# Side-chain replacements in a nanobody against a nuclear transport factor 2 family protein

## The starting interface

The starting design is a 125-residue nanobody (VHH) that sits against a nuclear transport factor 2 family protein from Phenylobacterium, mainly through CDR2 and CDR3.

Target sequence: MRRFILGAALALGCAMPAVAADAEDAAIVAQIERFFGAMRAQDTATLKAILVDDAALTAQRVRPEGVQLRRYVGREWADSVGGQPGLDERVWDPLVMRRGPMAVVWAPYEFRLNGKTTHCGIDVFDMVKIEGAWRIAHLMWTQEPDGCAELKAPPKKR

Starting design: DVQLVESGGGLVQPGGSLRLSCAASGRTSSIFTMGWFRQAPGKAREFVVAIERDSDQLDAVSLEGRFTISRDNAKNTVYLQINSLRPEDTAVYYCASNRYPILDYNNIAGGMQYWGQGTLVTVSS

In silico complex, binder last:
Amino acid sequence: MRRFILGAALALGCAMPAVAADAEDAAIVAQIERFFGAMRAQDTATLKAILVDDAALTAQRVRPEGVQLRRYVGREWADSVGGQPGLDERVWDPLVMRRGPMAVVWAPYEFRLNGKTTHCGIDVFDMVKIEGAWRIAHLMWTQEPDGCAELKAPPKKR
Amino acid sequence: DVQLVESGGGLVQPGGSLRLSCAASGRTSSIFTMGWFRQAPGKAREFVVAIERDSDQLDAVSLEGRFTISRDNAKNTVYLQINSLRPEDTAVYYCASNRYPILDYNNIAGGMQYWGQGTLVTVSS
């Protein structure tokens, strides 16, 4: 006398991938924030733990005569800056692009030394997931002493 | 706890070349950045060139690439090669070091922790 068709179970399955994607992006951003927290705390061990063993770092400055690059070995850079007090780097509005265990993060940043802003720029993180943890394989950034006002301006509307 | 001693200054003719040396001693394993500065009579000290560990040199734009820094890690020494010398290159040249990367490009001298006593370069006609 009574027949019911229960078709509601499939709708719940479609939400699971979106929640997982948000959680991975949040984990990536949390690792980047942990990296900057380690710089502020002079925590060299955490800086090295987030960098992969052979991480490379590249600073870029545009000068009137062209682009100048400076390259660092990640662990040597971490040994140097991890002991220095007064470092305070902050990012805002990070843009995460992720595919499986690889992500790229584009973020404007401001750098302060002993409370004084010395420059702003763009950070580009090449991230890799290894043994369940997101780590930095390469970090590239621009150094723009005069770029802070433009980079801090509100993003354009669509 | 880093000591820096410059040498190689002297009298040279315009168009010549000169190589300055800066020998580091003490806790030299902590050195990340080394640089050269100069002070002409009656002028402010100015940045010439620096080198960070495992990086290309950073030089002052106004010096037109005539100044090259290099390092010999086995001797804990950096060199300043000065080419095409001009009378306006007459100055006391100072070596400086820091354990950190250059973080304030508008005040490179303010980030330096240790300074040498200087070596005089005189370019005479």
């Amino acid at each position: 006398m009574r027949r019911f068709i229960l078709g509601a179970a499939l709708a719940l399955g479609c939400a699971m991938p979106a929640v997982a994607a948000d959680a991975e992006d949040a984990a990536i951003v949390a690792q980047i924030e942990r990296f900057f927290g380690a710089m502020r705390a002079q925590d060299t061990a955490t800086l090295k733990a987030i960098l992969v063993d052979d991480a490379a770092l590249t600073a870029q400055r545009v000068r009137p005569e062209g682009v100048q690059l400076r390259r660092y070995v990640g662990r040597e850079w971490a040994d140097s800056v991890g002991g220095q007090p007064g470092l305070d780097e902050r990012v805002w509005d990070p843009l995460v692009m992720r595919r499986g265990p690889m992500a790229v993060v584009w973020a404007p940043y401001e750098f302060r030394l002993n409370g004084k802003t010395t420059h702003c720029g763009i950070d580009v993180f090449d991230m890799v997931k290894i043994e369940g943890a997101w780590r930095i394989a390469h970090l590239m950034w621009t150094q723009e002493p005069d770029g802070c006002a433009e980079l801090k301006a509100p993003p354009k509307k669509r | 706890d880093v000591q820096l001693v410059e040498s190689g200054g002297g009298l040279v003719q315009p168009g010549g070349s000169l190589r300055l040396s800066c020998a580091a001693s003490g806790r030299t394993s902590s050195i990340f950045t080394m640089g050269w500065f100069r002070q002409a009579p009656g002028k402010a000290r100015e940045f010439v060139v620096a080198i960070e560990r495992d990086s290309d040199q950073l030089d002052a734009v106004s010096l037109e690439g005539r100044f090259t820094i290099s390092r010999d890690n086995a001797k804990n020494t950096v060199y300043l090669q000065i080419n095409s010398l001009r009378p306006e290159d007459t100055a006391v040249y100072y070596c400086a070091s820091n354990r950190y990367p250059i973080l304030d490009y508008n005040n490179i001298a303010g980030g330096m922790q240790y300074w040498g006593q200087g070596t005089l370069v005189t370019v005479s006609s």

All structures and outcomes here are computed from a structural model and, although plausible, have not been verified by experiment. Numbering is sequential along each chain and follows no antibody scheme.

CDR2 lies along arginine-rich strands, where binder Glu52, Asp56 and Asp59 form salt bridges with target Arg70, Arg71 and Arg63, respectively. CDR3 meets the helix carrying target Ser80 and Val81 and extends to the strand residues Phe111, Thr118 and Gln143. In CDR1, Phe32 rests against target Tyr72 and Ser80. Each trial is made on, and compared with, the baseline, meaning the best design so far.

## CDR3 at the helix and CDR2 along the strands

Trial 1 changes binder Leu103 to Lys. The leucine lies against target Phe111, and its backbone hydrogen-bonds to target Thr118. Given this replacement, predicted binding drops. The lysine keeps those contacts, reaches target Leu87 and adds a backbone hydrogen bond to target His119, while binder Ser55 loses its bond to the target Arg71 backbone. The cost of placing a charge among nonpolar side chains probably outweighs the added contacts.

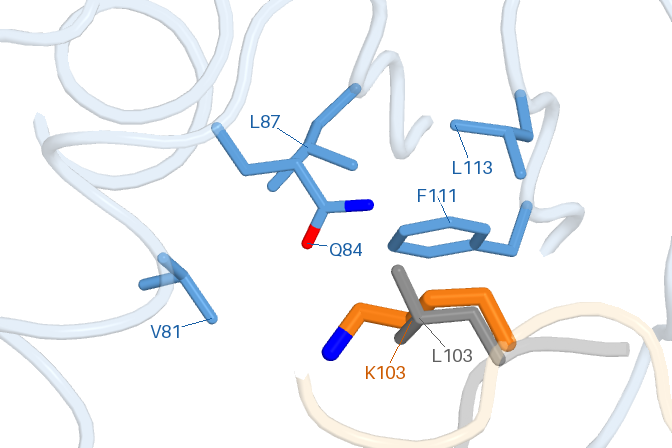
Binder Leu103 (gray) to Lys (orange), with target residues including Leu87, Phe111 and Leu113 in blue. The close-ups each come from a single predicted structure, whose polar contacts are dashed; a bond that most other predictions lack is treated as absent in the text.

Trial 2 combines Leu58 to Arg with Tyr100 to Asp. Binder Leu58 only grazes target Gln68 and Arg70, whereas Tyr100 rests on target Ser80 and Gln84. Should the pair be adopted, the target is expected to be held far more weakly. The variant cannot be placed reliably, so its contacts are unknown. An arginine near target Arg70 may be repelled, but neither replacement can be singled out.

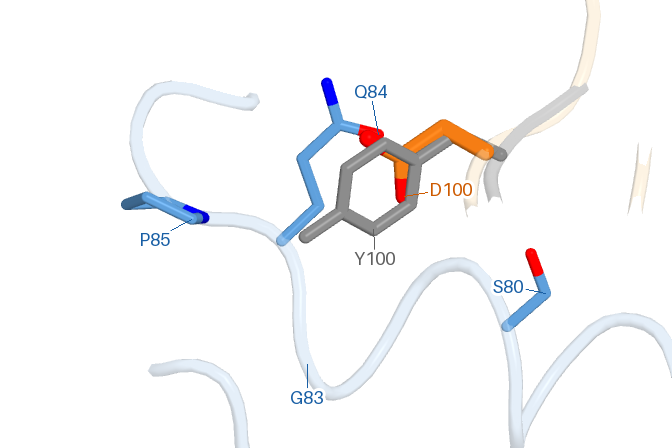
Binder Tyr100 to Asp near target Ser80 and Gln84, with the variant laid onto the earlier design's pose.

Trial 3 changes binder Arg53 to Gly, removing a side chain in marginal contact with target Arg71, Tyr72 and Glu76. If this replacement is made, modelled binding stays about where it was, and the baseline is kept. The glycine has no persistent target contact, and binder Gln57 loses its backbone hydrogen bond to target Gln68. The arginine apparently contributes little in this pose.

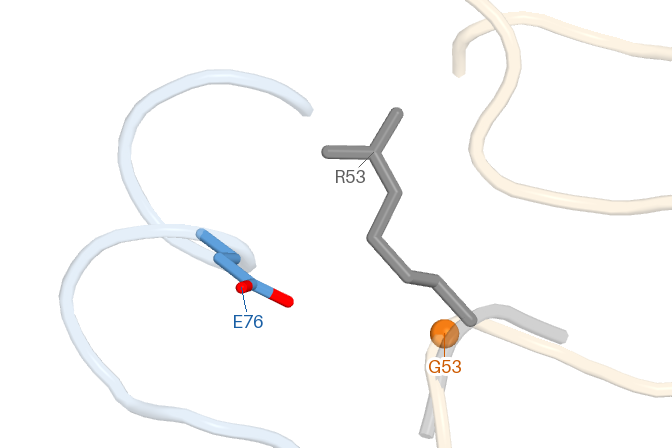
Binder Arg53 to Gly, shown with target Glu76.

Trial 4 changes binder Asp59 to Phe. The aspartate engages target Arg63 through a salt bridge and a backbone hydrogen bond. Following the replacement, predicted affinity decreases relative to the baseline. No dependable binding geometry emerges. A reasonable inference is that a bulky, neutral ring cannot substitute for the charge pairing.

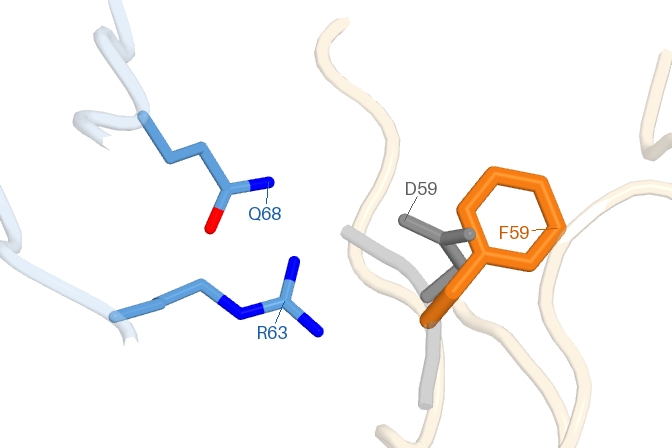
Binder Asp59 to Phe, shown with target Arg63 and Gln68.

Trial 5 changes binder Pro101, which touches target Val81, to Trp. The computed effect on binding is a large reduction. The position of the binder becomes uncertain, leaving no contacts to interpret. Proline may shape CDR3 while fitting a space against the helix that is too small for an indole.

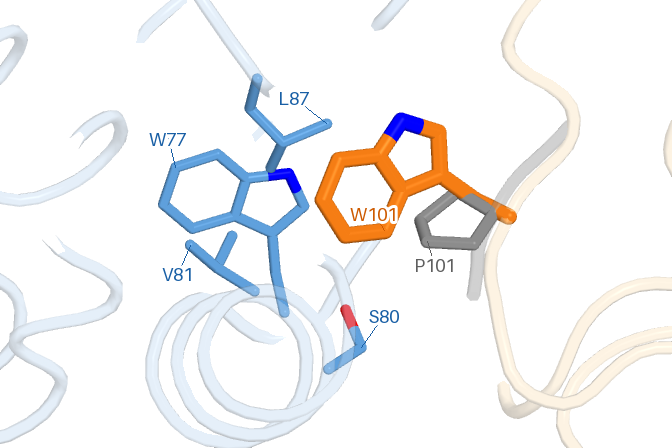
Binder Pro101 to Trp, shown with target Trp77, Ser80, Val81 and Leu87.

Trial 6 changes binder Leu103 to Ile, again at the contact with target Phe111 and Thr118. The predicted interaction is essentially undisturbed, and leucine stays in the baseline. Isoleucine touches target Phe111 and Leu113 but lacks the backbone bond to Thr118. This nonpolar patch seems to accept either isomer about equally.

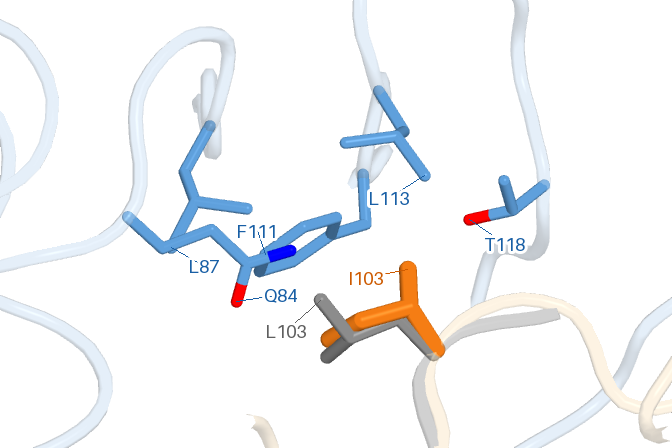
Binder Leu103 to Ile, shown with target Phe111, Leu113 and Thr118.

Trial 7 changes binder Tyr100 to Asn, removing the ring that lies on target Ser80 and Gln84. Given this replacement, predicted binding stays roughly level, and the baseline is unchanged. The asparagine hydrogen-bonds to both residues and remains against Gln84. Polar contacts may compensate for the lost surface, which suggests that the ring is dispensable.

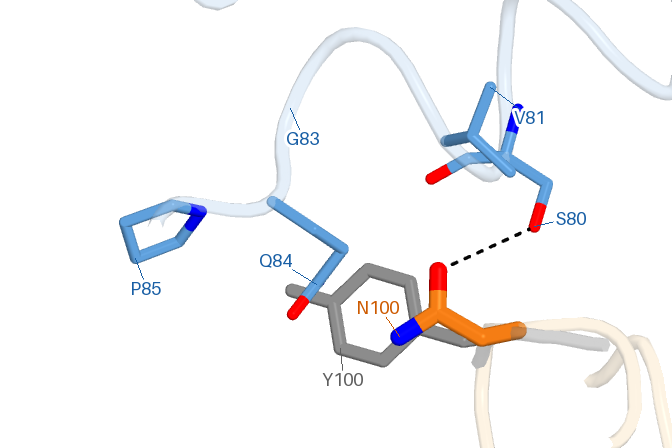
Binder Tyr100 to Asn, shown with target Ser80, Val81 and Gln84.

Trial 8 changes binder Tyr100 to Gly, leaving no side chain to meet target Ser80 and Gln84. With this replacement, the target is predicted to be held more tightly, and the variant becomes the baseline. The glycine backbone hydrogen-bonds to target Gln84. Binder Arg99 gains a hydrogen bond to the target Gly83 backbone, binder Glu52 a salt bridge with target Arg61, and the binder Arg53 backbone a bond to target Arg70, although binder Ser55 releases target Arg71. Since asparagine is neutral here, the benefit may come from the minimal size or backbone freedom of glycine, which could let the loop settle against the helix end.

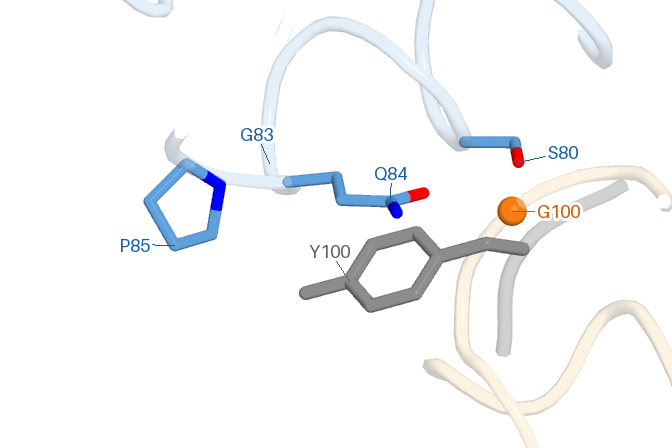
Binder Tyr100 to Gly, shown with target Ser80, Gly83, Gln84 and Pro85.

## The surfaces around target Glu76, Pro145 and Gln143

Trial 9 changes binder Arg53 to Glu. In the Gly100 baseline, this residue bonds through its backbone to target Arg70. If the replacement is made, predicted binding goes down. The glutamate sits near the similarly charged target Glu76, the backbone bond disappears, and binder Glu52 loses its bridge to target Arg61. Because glycine is tolerated here in the starting design, repulsion is a likelier cause than the absence of arginine.

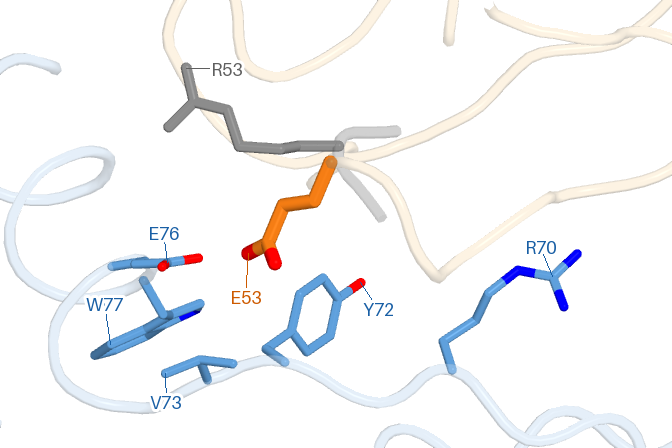
Binder Arg53 to Glu, shown with target Arg70, Tyr72 and Glu76.

Trial 10 changes binder Asn106, which only brushes target Pro145 and Asp146, to Leu. With the baseline as reference, computed affinity decreases. The leucine settles against target Pro145, but binder Glu52, Arg53 and Arg99 lose polar links to target Arg61, Arg70 and Ser80, respectively. The new nonpolar contact and some gains elsewhere apparently do not repay these losses.

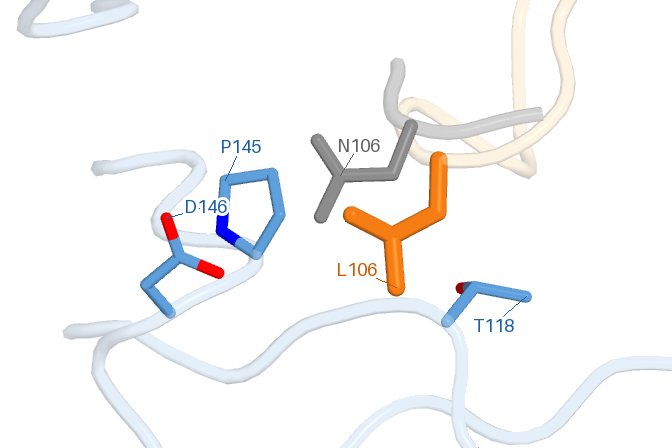
Binder Asn106 to Leu, shown with target Thr118, Pro145 and Asp146.

Trial 11 changes binder Tyr105 to Phe. The tyrosine lies against target Arg61 and Gln143 and hydrogen-bonds to Arg61. The predicted effect on binding is about neutral, so tyrosine is retained. The pose shifts, and the phenylalanine contacts target Ala59, Arg61, Arg70 and Gln143, with a backbone bond to the last. CDR2 meanwhile loses contacts with target Arg61 and Arg70. The hydroxyl appears expendable, perhaps because gains and losses balance.

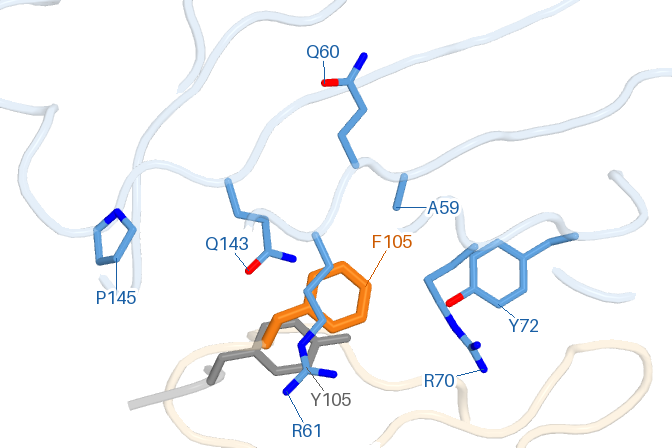
Binder Tyr105 to Phe, shown with target Ala59, Arg61, Arg70 and Gln143.

## The CDR2 turn and the nonpolar patch facing CDR3

Trial 12 combines Ser55 to Asn with Asp56 to Pro. Binder Ser55 touches target Arg70, while Asp56 has no lasting target contact in the current baseline. Owing to the pair, the modelled interaction is reinforced, and both join Gly100 in the baseline. Asn55 lies along target Arg70 and Arg71 and hydrogen-bonds to the Arg71 backbone, and the Pro56 backbone bonds to Arg70. Binder Arg53 trades its backbone bond for a salt bridge with target Glu76, and binder Asp54 is no longer close to that acid, though binder Glu52 loses its bridge to target Arg61. Proline may stiffen the turn while asparagine engages the strand, but their contributions are not separated.

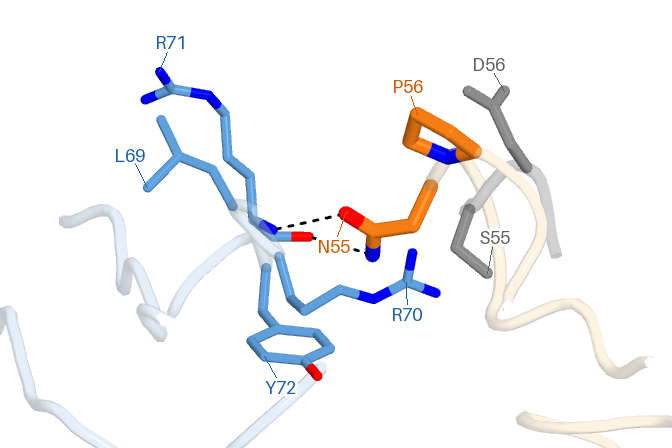
Binder Ser55 to Asn and Asp56 to Pro, shown with target Leu69, Arg70, Arg71 and Tyr72.

Trial 13 combines Glu52 to Tyr with Leu103 to Val. Binder Glu52 forms a salt bridge with target Arg70 and a hydrogen bond with target Tyr72, and Leu103 contacts target Phe111 and Thr118. Given both replacements, predicted binding drops. In a shifted pose, Tyr52 touches target Tyr72 and bonds to target Glu76 and the Val73 backbone, while Val103 meets target Trp77, Ser80 and Val81. Either the lost salt bridge or the withdrawal from target Phe111 could be responsible.

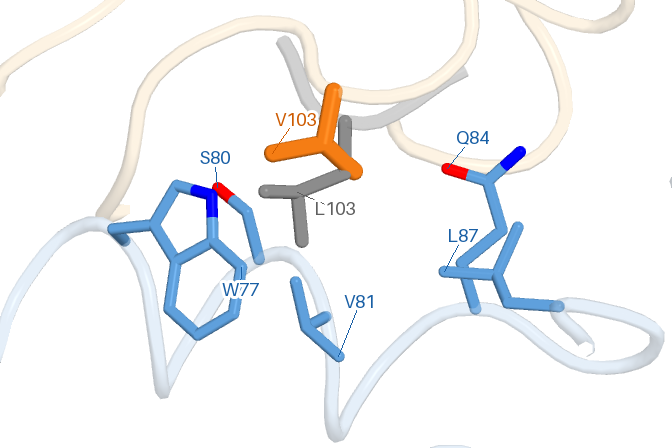
Binder Leu103 to Val near target Trp77, Ser80 and Val81, with the old binder laid onto the new pose.

Trial 14 changes binder Pro56, whose backbone bonds to target Arg70, to Glu. If this replacement is made, computed binding goes down sharply. The glutamate touches target Arg70 without forming a salt bridge. Binder Asn55 loses its contact with target Arg70 and its bond to the Arg71 backbone, and binder Arg53 parts from target Glu76. This supports the idea that proline organizes its neighbours, a role that a complementary charge does not fill.

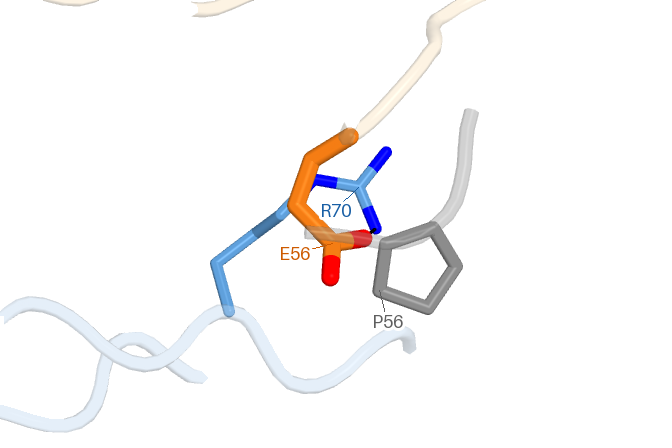
Binder Pro56 to Glu, shown with target Arg70.

Trial 15 changes binder Leu103 to Trp, with the leucine still against target Phe111 and bonded through its backbone to target Thr118. Following the replacement, predicted affinity increases, and tryptophan is carried forward. The residue exchanges those contacts for target Trp77, Val81, Gln84 and Leu87, while binder Arg99 leaves Gln84. The broad, uncharged indole probably covers more of the helix side of this patch than the smaller aliphatic residues can, without the penalty inferred for lysine.

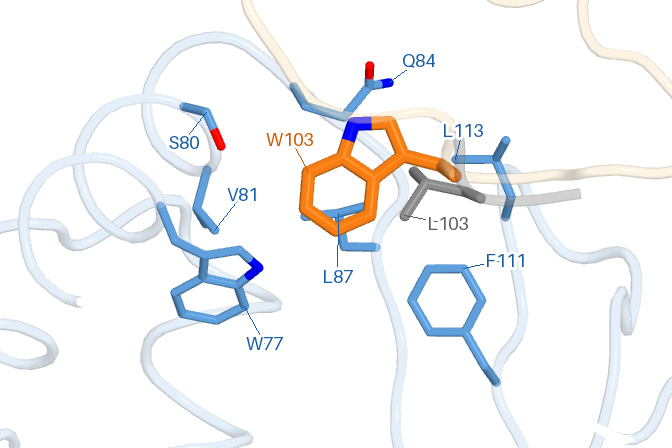
Binder Leu103 to Trp, shown with target Trp77, Val81, Gln84, Leu87 and Phe111.

## The interface as a whole

The best design carries Ser55 to Asn, Asp56 to Pro, Tyr100 to Gly and Leu103 to Trp. It is predicted to bind far better than the starting design, and its interface is modelled with confidence.

Final design: DVQLVESGGGLVQPGGSLRLSCAASGRTSSIFTMGWFRQAPGKAREFVVAIERDNPQLDAVSLEGRFTISRDNAKNTVYLQINSLRPEDTAVYYCASNRGPIWDYNNIAGGMQYWGQGTLVTVSS

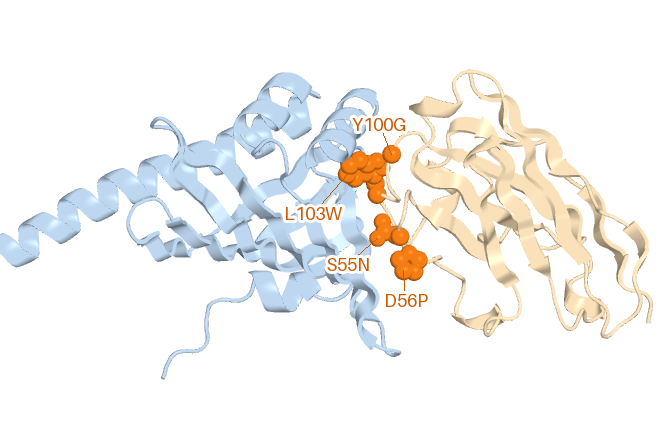
The final complex, with the target in pale blue, the binder in pale orange and the side chains that differ from the start as orange spheres.

Along the target strands, the predictions favor a CDR2 with a defined turn and selectively placed charges. Binder Glu52 pairs with target Arg70 and binder Arg53 with target Glu76, while Asn55 and Pro56 supply hydrogen bonds to target Arg71 and Arg70. Binder Phe32 and Pro101 lie against target Tyr72, and binder Leu58 against target Arg61.

In CDR3, the predictions favor glycine at 100, proline at 101 and a large, uncharged aromatic side chain at 103. Binder Arg99 and Asp104 flank these positions, touching target Gly83 and Thr118. At binder position 105, either tyrosine or phenylalanine suits target Arg61 and Gln143.

The predictions disfavor glutamate at binder position 53 or 56, bulky rings at 59 or 101, lysine at 103 and leucine at 106. Arg58 with Asp100, and Tyr52 with Val103, are disfavored as pairs, with their individual effects unresolved. A new local contact is not enough to raise predicted binding, and each replacement is best judged together with what the rest of the interface gains or loses.